Scientist: The target is an integral membrane protein from uncultured Candidatus Thioglobus sp.

Target sequence: MGFAFLQERRAINAGTELAVSRGHQVDKIEVKPGFGNLLLWKSIYEFDGKFYVDGIRAGMSVNIYPGTSIAKLNPADDFPWLDANTQQAKDIVRFTKFAKGFVALHPDNPNIVIDMRYSLVPNQIQPMWMIEVDQTKNKTEHIKYSHKRKNTESNYALFWRMLKGDR

Starting minibinder: MSEEERKLMKKMIRELIEQGYELVEGDPEKLEEMAESVIEGLKEDFGEEILREEFKKFFEKNR

Predicted complex (target, then binder):
Amino acid sequence: MGFAFLQERRAINAGTELAVSRGHQVDKIEVKPGFGNLLLWKSIYEFDGKFYVDGIRAGMSVNIYPGTSIAKLNPADDFPWLDANTQQAKDIVRFTKFAKGFVALHPDNPNIVIDMRYSLVPNQIQPMWMIEVDQTKNKTEHIKYSHKRKNTESNYALFWRMLKGDR
Amino acid sequence: MSEEERKLMKKMIRELIEQGYELVEGDPEKLEEMAESVIEGLKEDFGEEILREEFKKFFEKNR
């Protein structure tokens, strides 16, 4: 049994206990290690149509960095104008499968779909990857892929503080 | 997986590596020390071979 497997199980257990403490009953939780380490983890679970993200540091003791929530993408409600037979609709399905269903609308732009699984600071909604949907495109045109160009210096510093266990 | 999907995955990996490079303040030796744990954490999502290839390309380019 490898160290990565142990740390993943500790993160899953902590995230599950956190969800239970909120009164949320979830079937599964996804955890992702922070960049370059097996200590700081992003936890994601779905409850009642929303994703909940939290940070978990699996050190000597387990520390929790409570995060936030966002509504799960519902294409019928979020893009009612978009025909399923268009290239953009197919691109959204492909992006959703890649993200294992962990997709949402960008909180500040209803035409942007974000991948919820990866952020530098684990308890925040700051997606690395996203796609832009454009109502003016014809049925053969693709979505526009985009990515976060740079994190802020404060977010890099916060990552290091969380990894170290500092407050 | 289509050719276009593979190209996108490689692009995503490169973008993630660049974020890591900035995280370590442009220190390629520190990034290299992190590479195995990054690969371990992401291999189920991106594939180990593609991840190793993109890290190798990055280190060849940036010493």

Colleague: All structures and binding effects here are computed estimates, untested by experiment.

Scientist: Would swapping the starting binder for a K11L, Q19Y, V38N and L42V variant improve our hit?

Colleague: No, it's a predicted setback, so the start remains our baseline. On the binder's first helix, K11 rests against target Y145, while Q19 touches target M128 and hydrogen-bonds to N151. On its second, V38 and L42 meet target F35 and Y118, respectively. The variant can't be placed reliably, so its contacts are unknown.

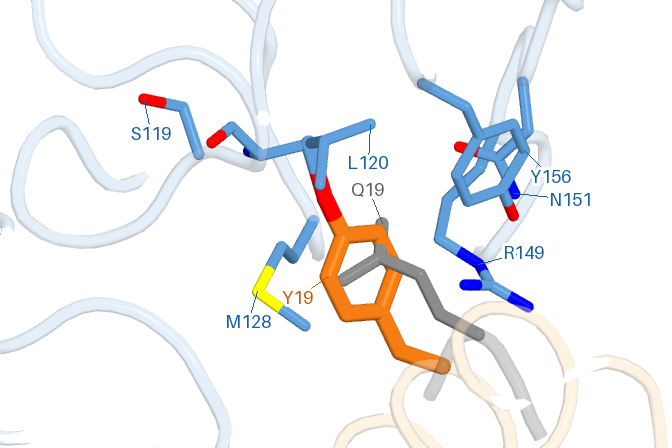
Binder Q19Y near target M128, R149 and N151, with the old side chain gray, the new one orange and target residues blue. Each close-up shows one of several predicted models, with close polar atoms joined by dashes; the text follows the consensus of the predictions, so the two can differ.

Scientist: What do K11I, M12R, E22F and S37D do to affinity?

Colleague: They lower predicted affinity sharply, leaving the binding geometry uncertain. Binder M12 normally nestles against target F98, W129 and Y145, where a charged arginine may fit poorly. Binder E22's hydrogen bond to target Y156 is also at risk, as are those from S37 to the target's G36 and N37 backbone.

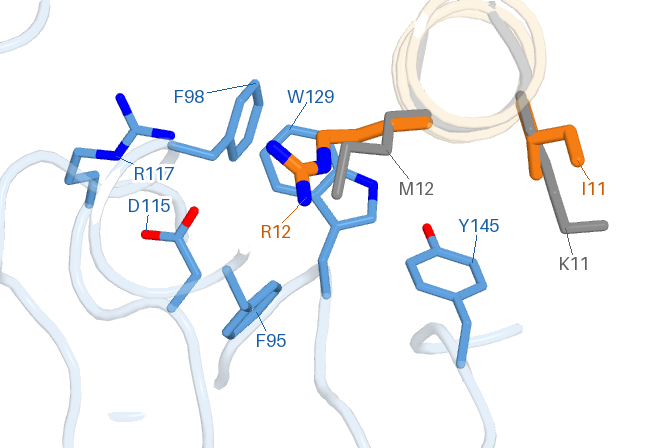
M12R and K11I overlaid on the baseline pose, near target F98, W129 and Y145.

Scientist: Is I50E better, worse or the same for binding?

Colleague: Far worse, by prediction, with no dependable placement. I50, on the binder's third helix, has no consistent target contact, so the interface doesn't explain this. Perhaps a charge there disturbs the binder's own fold.

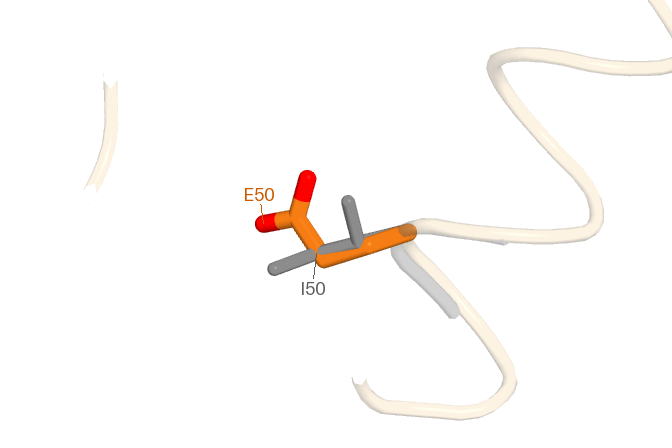
I50E overlaid on the baseline pose, with no target residue close enough to draw.

Scientist: Would adopting E22K, L23N, E40Q and F46V improve our hit?

Colleague: No, a large setback is predicted, and the new contacts are unresolved. Binder L23 sits among target F35, L120, Y156, F159 and W160, a greasy pocket that probably disfavors polar asparagine. Shrinking binder F46 could also cost packing against target F98 and W129.

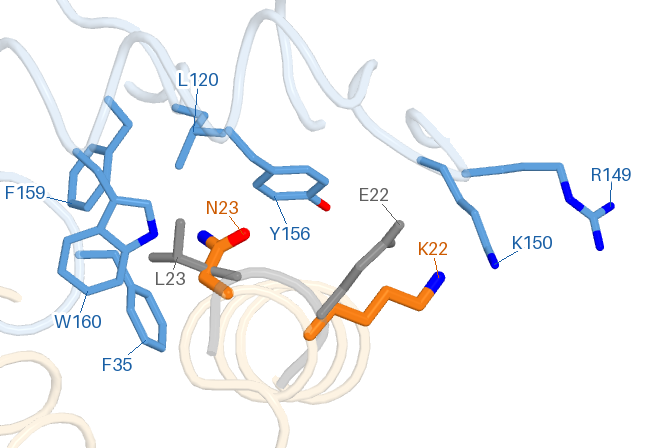
L23N and E22K overlaid on the baseline pose, near target F35, Y156 and W160.

Scientist: What do E15S and L23F do to affinity?

Colleague: They greatly lower it in the model, which settles on no clear complex. Serine may be too short to keep binder E15's hydrogen bonds to target W129, Y145 and H147. Phenylalanine is hydrophobic like leucine, but its ring could crowd the pocket.

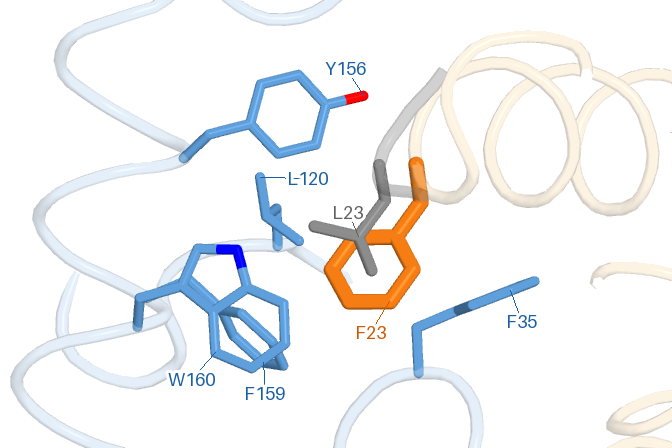
L23F among target F35, L120, Y156, F159 and W160.

Scientist: Is E4F with L42Y better, worse or the same?

Colleague: Better, by prediction, and both join the baseline. On the binder's first helix, E4 has no lasting partner, whereas F4 reaches target H142. Binder Y42 keeps leucine's contact with target Y118, now pairing aromatic side chains. Binder E15 and E22 gain salt bridges to target R149, although E15 loses its hydrogen bonds to target W129 and Y145, and binder L16 leaves W129. Either substitution could be responsible.

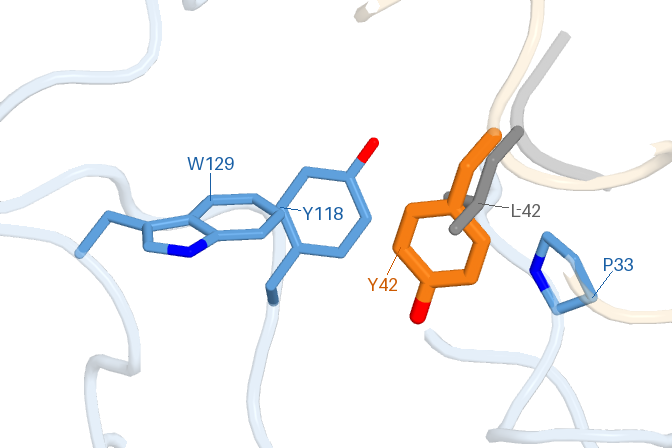
L42Y beside target P33, Y118 and W129.

Scientist: Would adding Q19L improve that baseline?

Colleague: No, it's a major computed setback, without a trustworthy pose. Binder Q19 lies against target L120, M128 and R149 and hydrogen-bonds to N151. Leucine's side chain can't make that bond and may suit this partly polar site poorly.

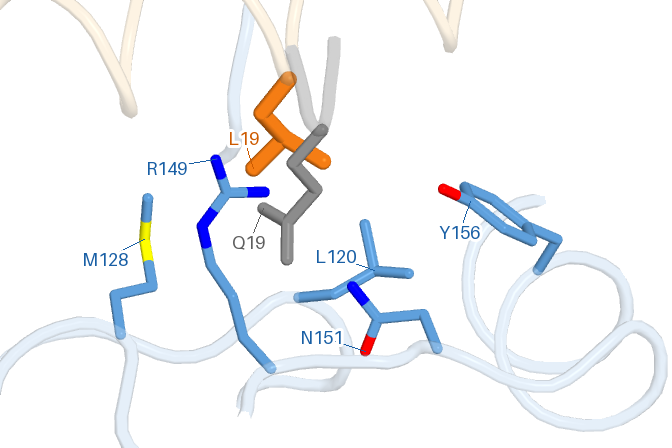
Q19L near target L120, M128, R149 and N151.

Scientist: How do E15D, L23M, E44Y and F46W affect affinity?

Colleague: Predicted affinity falls steeply, and the arrangement is unclear. Shortening binder E15 may pull it away from target H147 and R149. Binder L23 and F46 stay hydrophobic but change shape, which could spoil their fit, while E44 has no stable contact to lose.

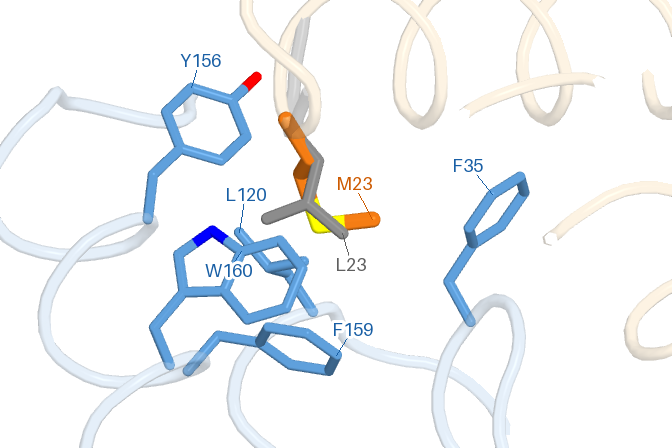
L23M overlaid on the baseline pose, among target F35, L120 and W160.

Scientist: Is D45L better, worse or the same?

Colleague: Much worse in the prediction, with no credible docking. D45, on the binder's second helix, forms salt bridges with target K32 and R117 and a hydrogen bond with Y118. Leucine offers neither, suggesting that this positive patch needs an acidic partner.

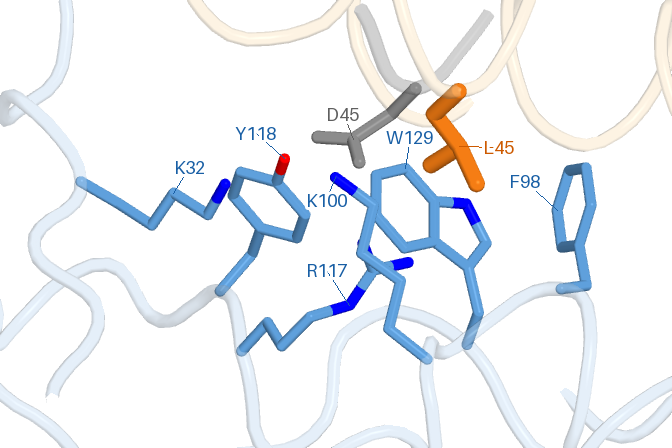
D45L near target K32, K100, R117 and Y118.

Scientist: Would switching to F4I, E5P, L16W and L23F improve our hit?

Colleague: No, a severe setback is expected, and the variant's contacts can't be assigned. Proline removes the charge that pairs binder E5 with target R94 and may distort the helix. Binder L16 touches target F35 and M128, so enlarging both it and L23 could crowd F35.

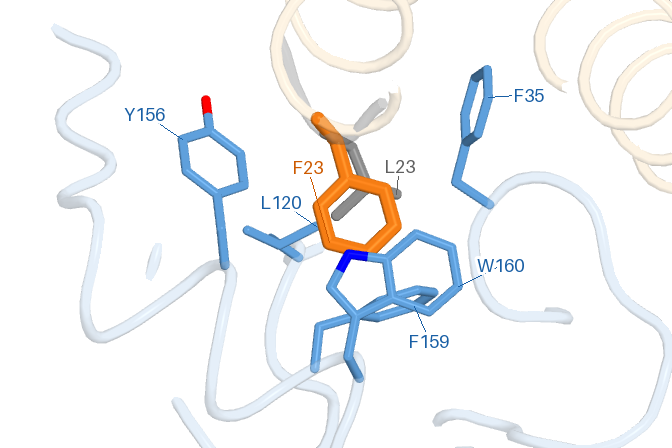
L23F overlaid on the baseline pose, near target F35, F159 and W160.

Scientist: What does Q19N do to affinity?

Colleague: It lowers modeled affinity substantially, leaving the pose in doubt. Asparagine keeps the amide but is one carbon shorter. Polarity alone thus seems insufficient, and glutamine's reach toward target M128, R149 and N151 may matter too.

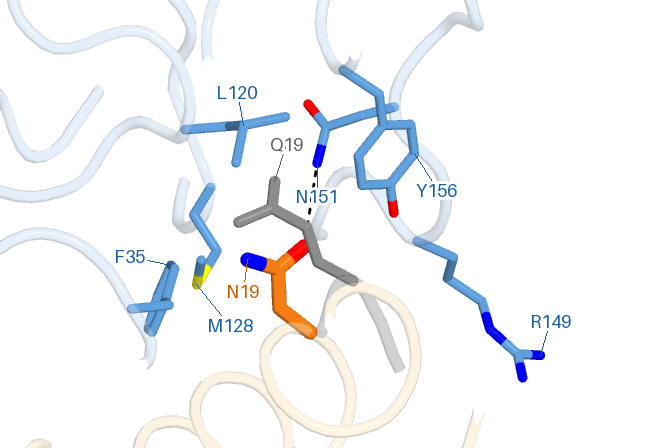
Q19N near target M128, R149 and N151.

Scientist: Is M34Q with V38I better, worse or the same?

Colleague: Far worse, as computed, with no convincing bound structure. Binder M34 covers target loop residues F35 and G36, and binder V38 also touches F35. Added polarity at one position or extra bulk at the other could upset that fit.

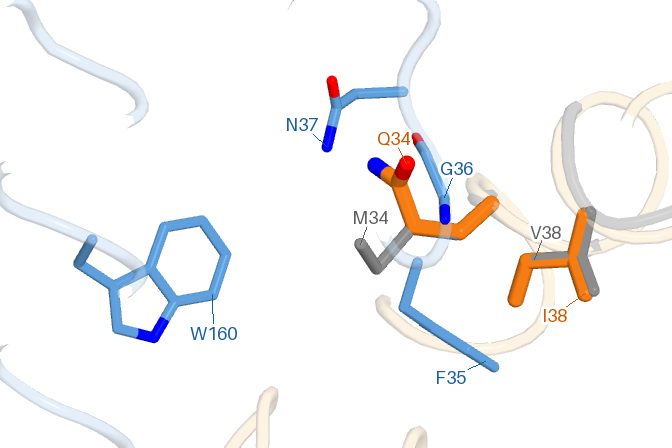
M34Q and V38I overlaid on the baseline pose, beside target F35, G36 and N37.

Scientist: Would taking F4R and M34W improve the baseline?

Colleague: No, it's a large predicted step back, and placement is unreliable. Arginine replaces the binder ring resting on target H142, while tryptophan may be too bulky beside target F35 and G36. This round can't separate those effects.

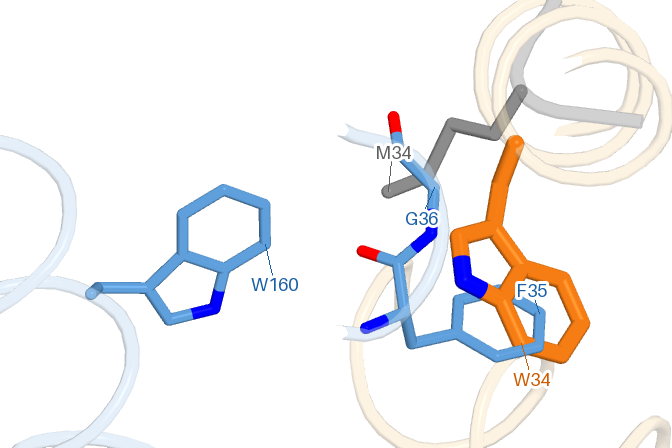
M34W overlaid on the baseline pose, near target F35, G36 and W160.

Scientist: What does S2D do to affinity?

Colleague: It raises predicted affinity and is carried forward. S2, in the binder's opening loop, has no regular target partner, but D2 forms a salt bridge with target R94, which plausibly explains the gain. Binder F4 also picks up target D91, and binder L16 trades target F35 for Y118 and W129.

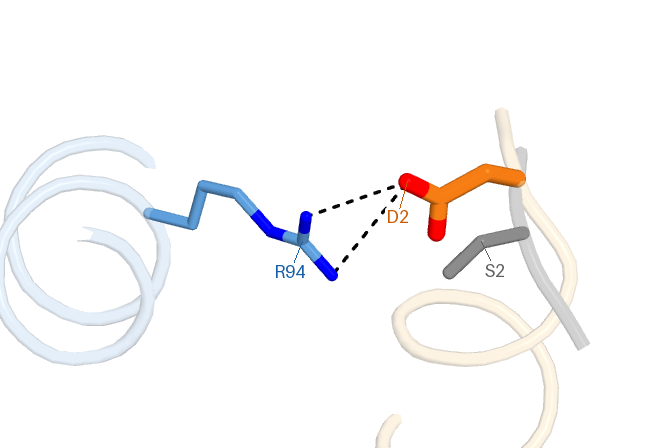
S2D beside target R94.

Scientist: Is Q19W with F46L better, worse or the same as that baseline?

Colleague: Much worse, by prediction. Binder W19 keeps glutamine's packing partners and adds target Q126, but loses the hydrogen bond to N151. Binder L46 retains target F98 and W129 but not Y118, and binder E15 lets go of target H147. The added packing apparently can't offset these losses.

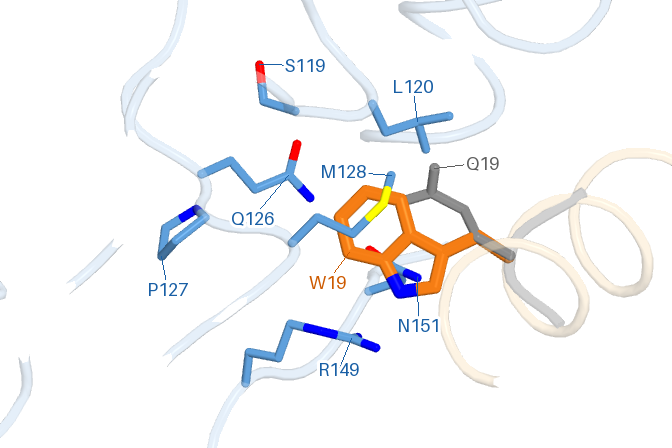
Q19W near target Q126, M128, R149 and N151.

Scientist: Would moving to E5I and E22L improve our hit?

Colleague: No, the modeled setback is large. The new side chains still touch target R94 and Y156, respectively, but the salt bridges to R94 and R149 and the hydrogen bond to Y156 disappear. Binder E15 loses its bridge to target R149 too. Nonpolar contact seems a poor replacement for these polar pairings.

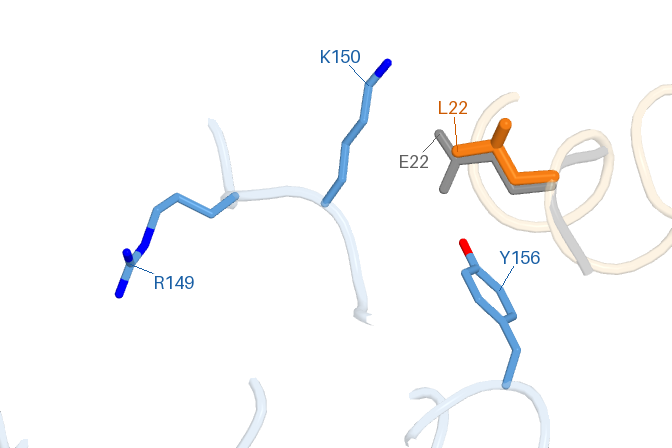
E22L near target R149, K150 and Y156.

Scientist: What does D45E do to affinity?

Colleague: It lowers the predicted affinity. Glutamate keeps the salt bridges to target K32, K100 and R117 and avoids aspartate's close approach to the negative target E30. However, it loses the hydrogen bond and packing with target Y118, and binder L16 leaves Y118 and W129. Charge alone apparently isn't enough.

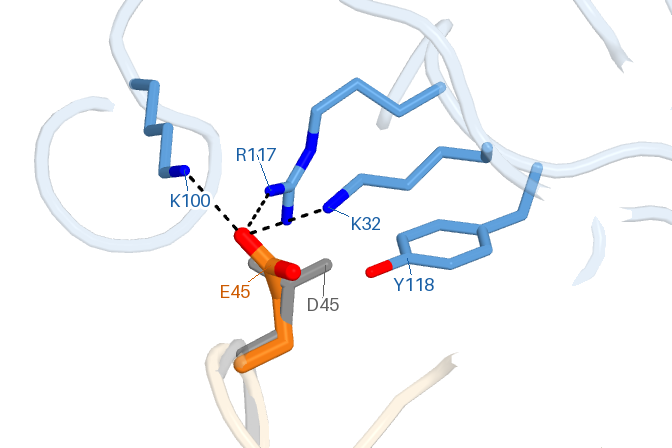
D45E beside target K32, K100, R117 and Y118.

Scientist: Is the combination of L16M, G20A, G41D and D45E better, worse or the same?

Colleague: Better, as modeled, so all four enter the baseline. Binder M16 keeps target M128 and exchanges Y118 and W129 for F35. Binder A20 and D41 settle against target F35 and P33, respectively, which the glycines only graze, and replacing glycine may also steady the helices.

Here binder E45 bridges to target K32 and R117, touches F98, and keeps the hydrogen bond and packing with Y118. Since D45E alone fares worse, its companions may either accommodate it or outweigh its cost.

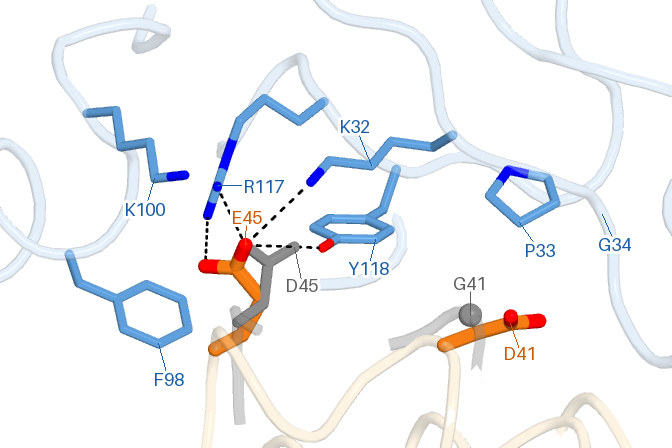
D45E and G41D near target K32, P33, F98, R117 and Y118.

Scientist: Would adding F4H, M9L, A20Y and E22Y improve our hit?

Colleague: No, a heavy setback is predicted, with no well-defined complex. Tyrosine may not fit where binder A20 meets target F35. Binder F4's packing against target D91, H142 and I143 could suffer too, as could binder E22's hydrogen bond to target Y156. Binder M9 only brushes target F98.

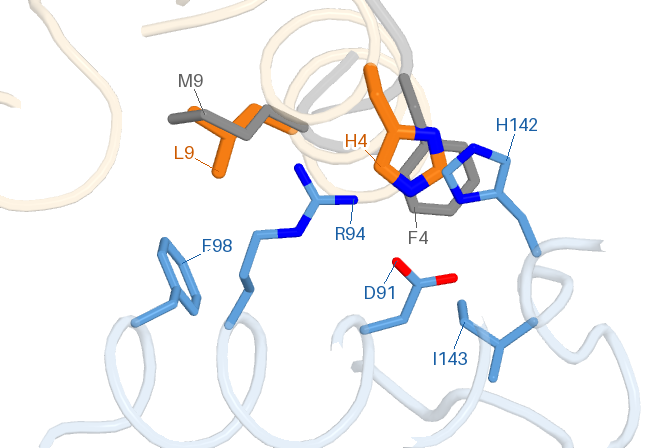
F4H and M9L overlaid on the baseline pose, near target D91, F98, H142 and I143.

Scientist: Which design is best overall?

Colleague: The one carrying S2D, E4F, L16M, G20A, G41D, L42Y and D45E. It is predicted to bind far better than the start, with a confidently modeled interface.

Its sequence is: MDEFERKLMKKMIREMIEQAYELVEGDPEKLEEMAESVIEDYKEEFGEEILREEFKKFFEKNR

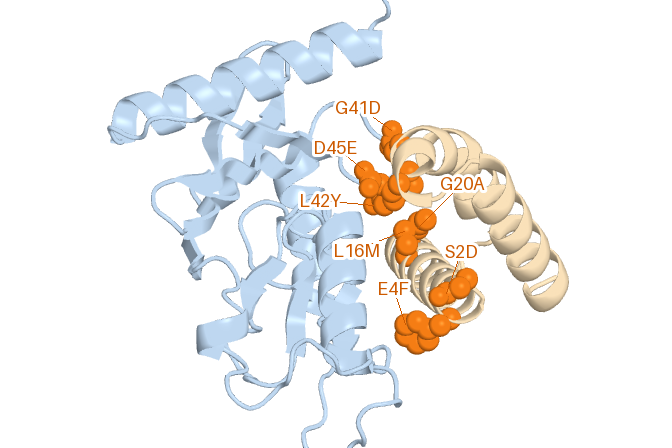
The whole final complex, with the target pale blue, the binder pale orange and side chains that differ from the start as orange spheres.

Scientist: So what does this target want from a binder?

Colleague: The predictions favor closely fitted hydrophobic side chains on its aromatic surfaces. Binder L23 fills the pocket formed by target F35, L120, Y156, F159 and W160, while binder M16, small A20 and M34 surround F35. Binder M12 and F46 cover target F98 and W129. Aromatics at binder positions 4 and 42, favored as a pair, reach target H142 and Y118.

They also favor acids facing the target's positive charges: binder D2 at target R94, binder E15 at target R149, and an acid at binder position 45 that reaches target K32 and R117 while holding Y118. Binder E22 supplies a hydrogen bond to target Y156. Glutamine is preferred at binder position 19, although its bond to target N151 is absent from the final model, so shape may matter as well.

The predictions argue against making those polar positions greasy, shortening binder Q19 or putting an acid at binder I50. Variants that change binder L23, M34 or F46 all fare much worse too, though always with other substitutions present, so keeping those residues is a precaution inferred from their contacts.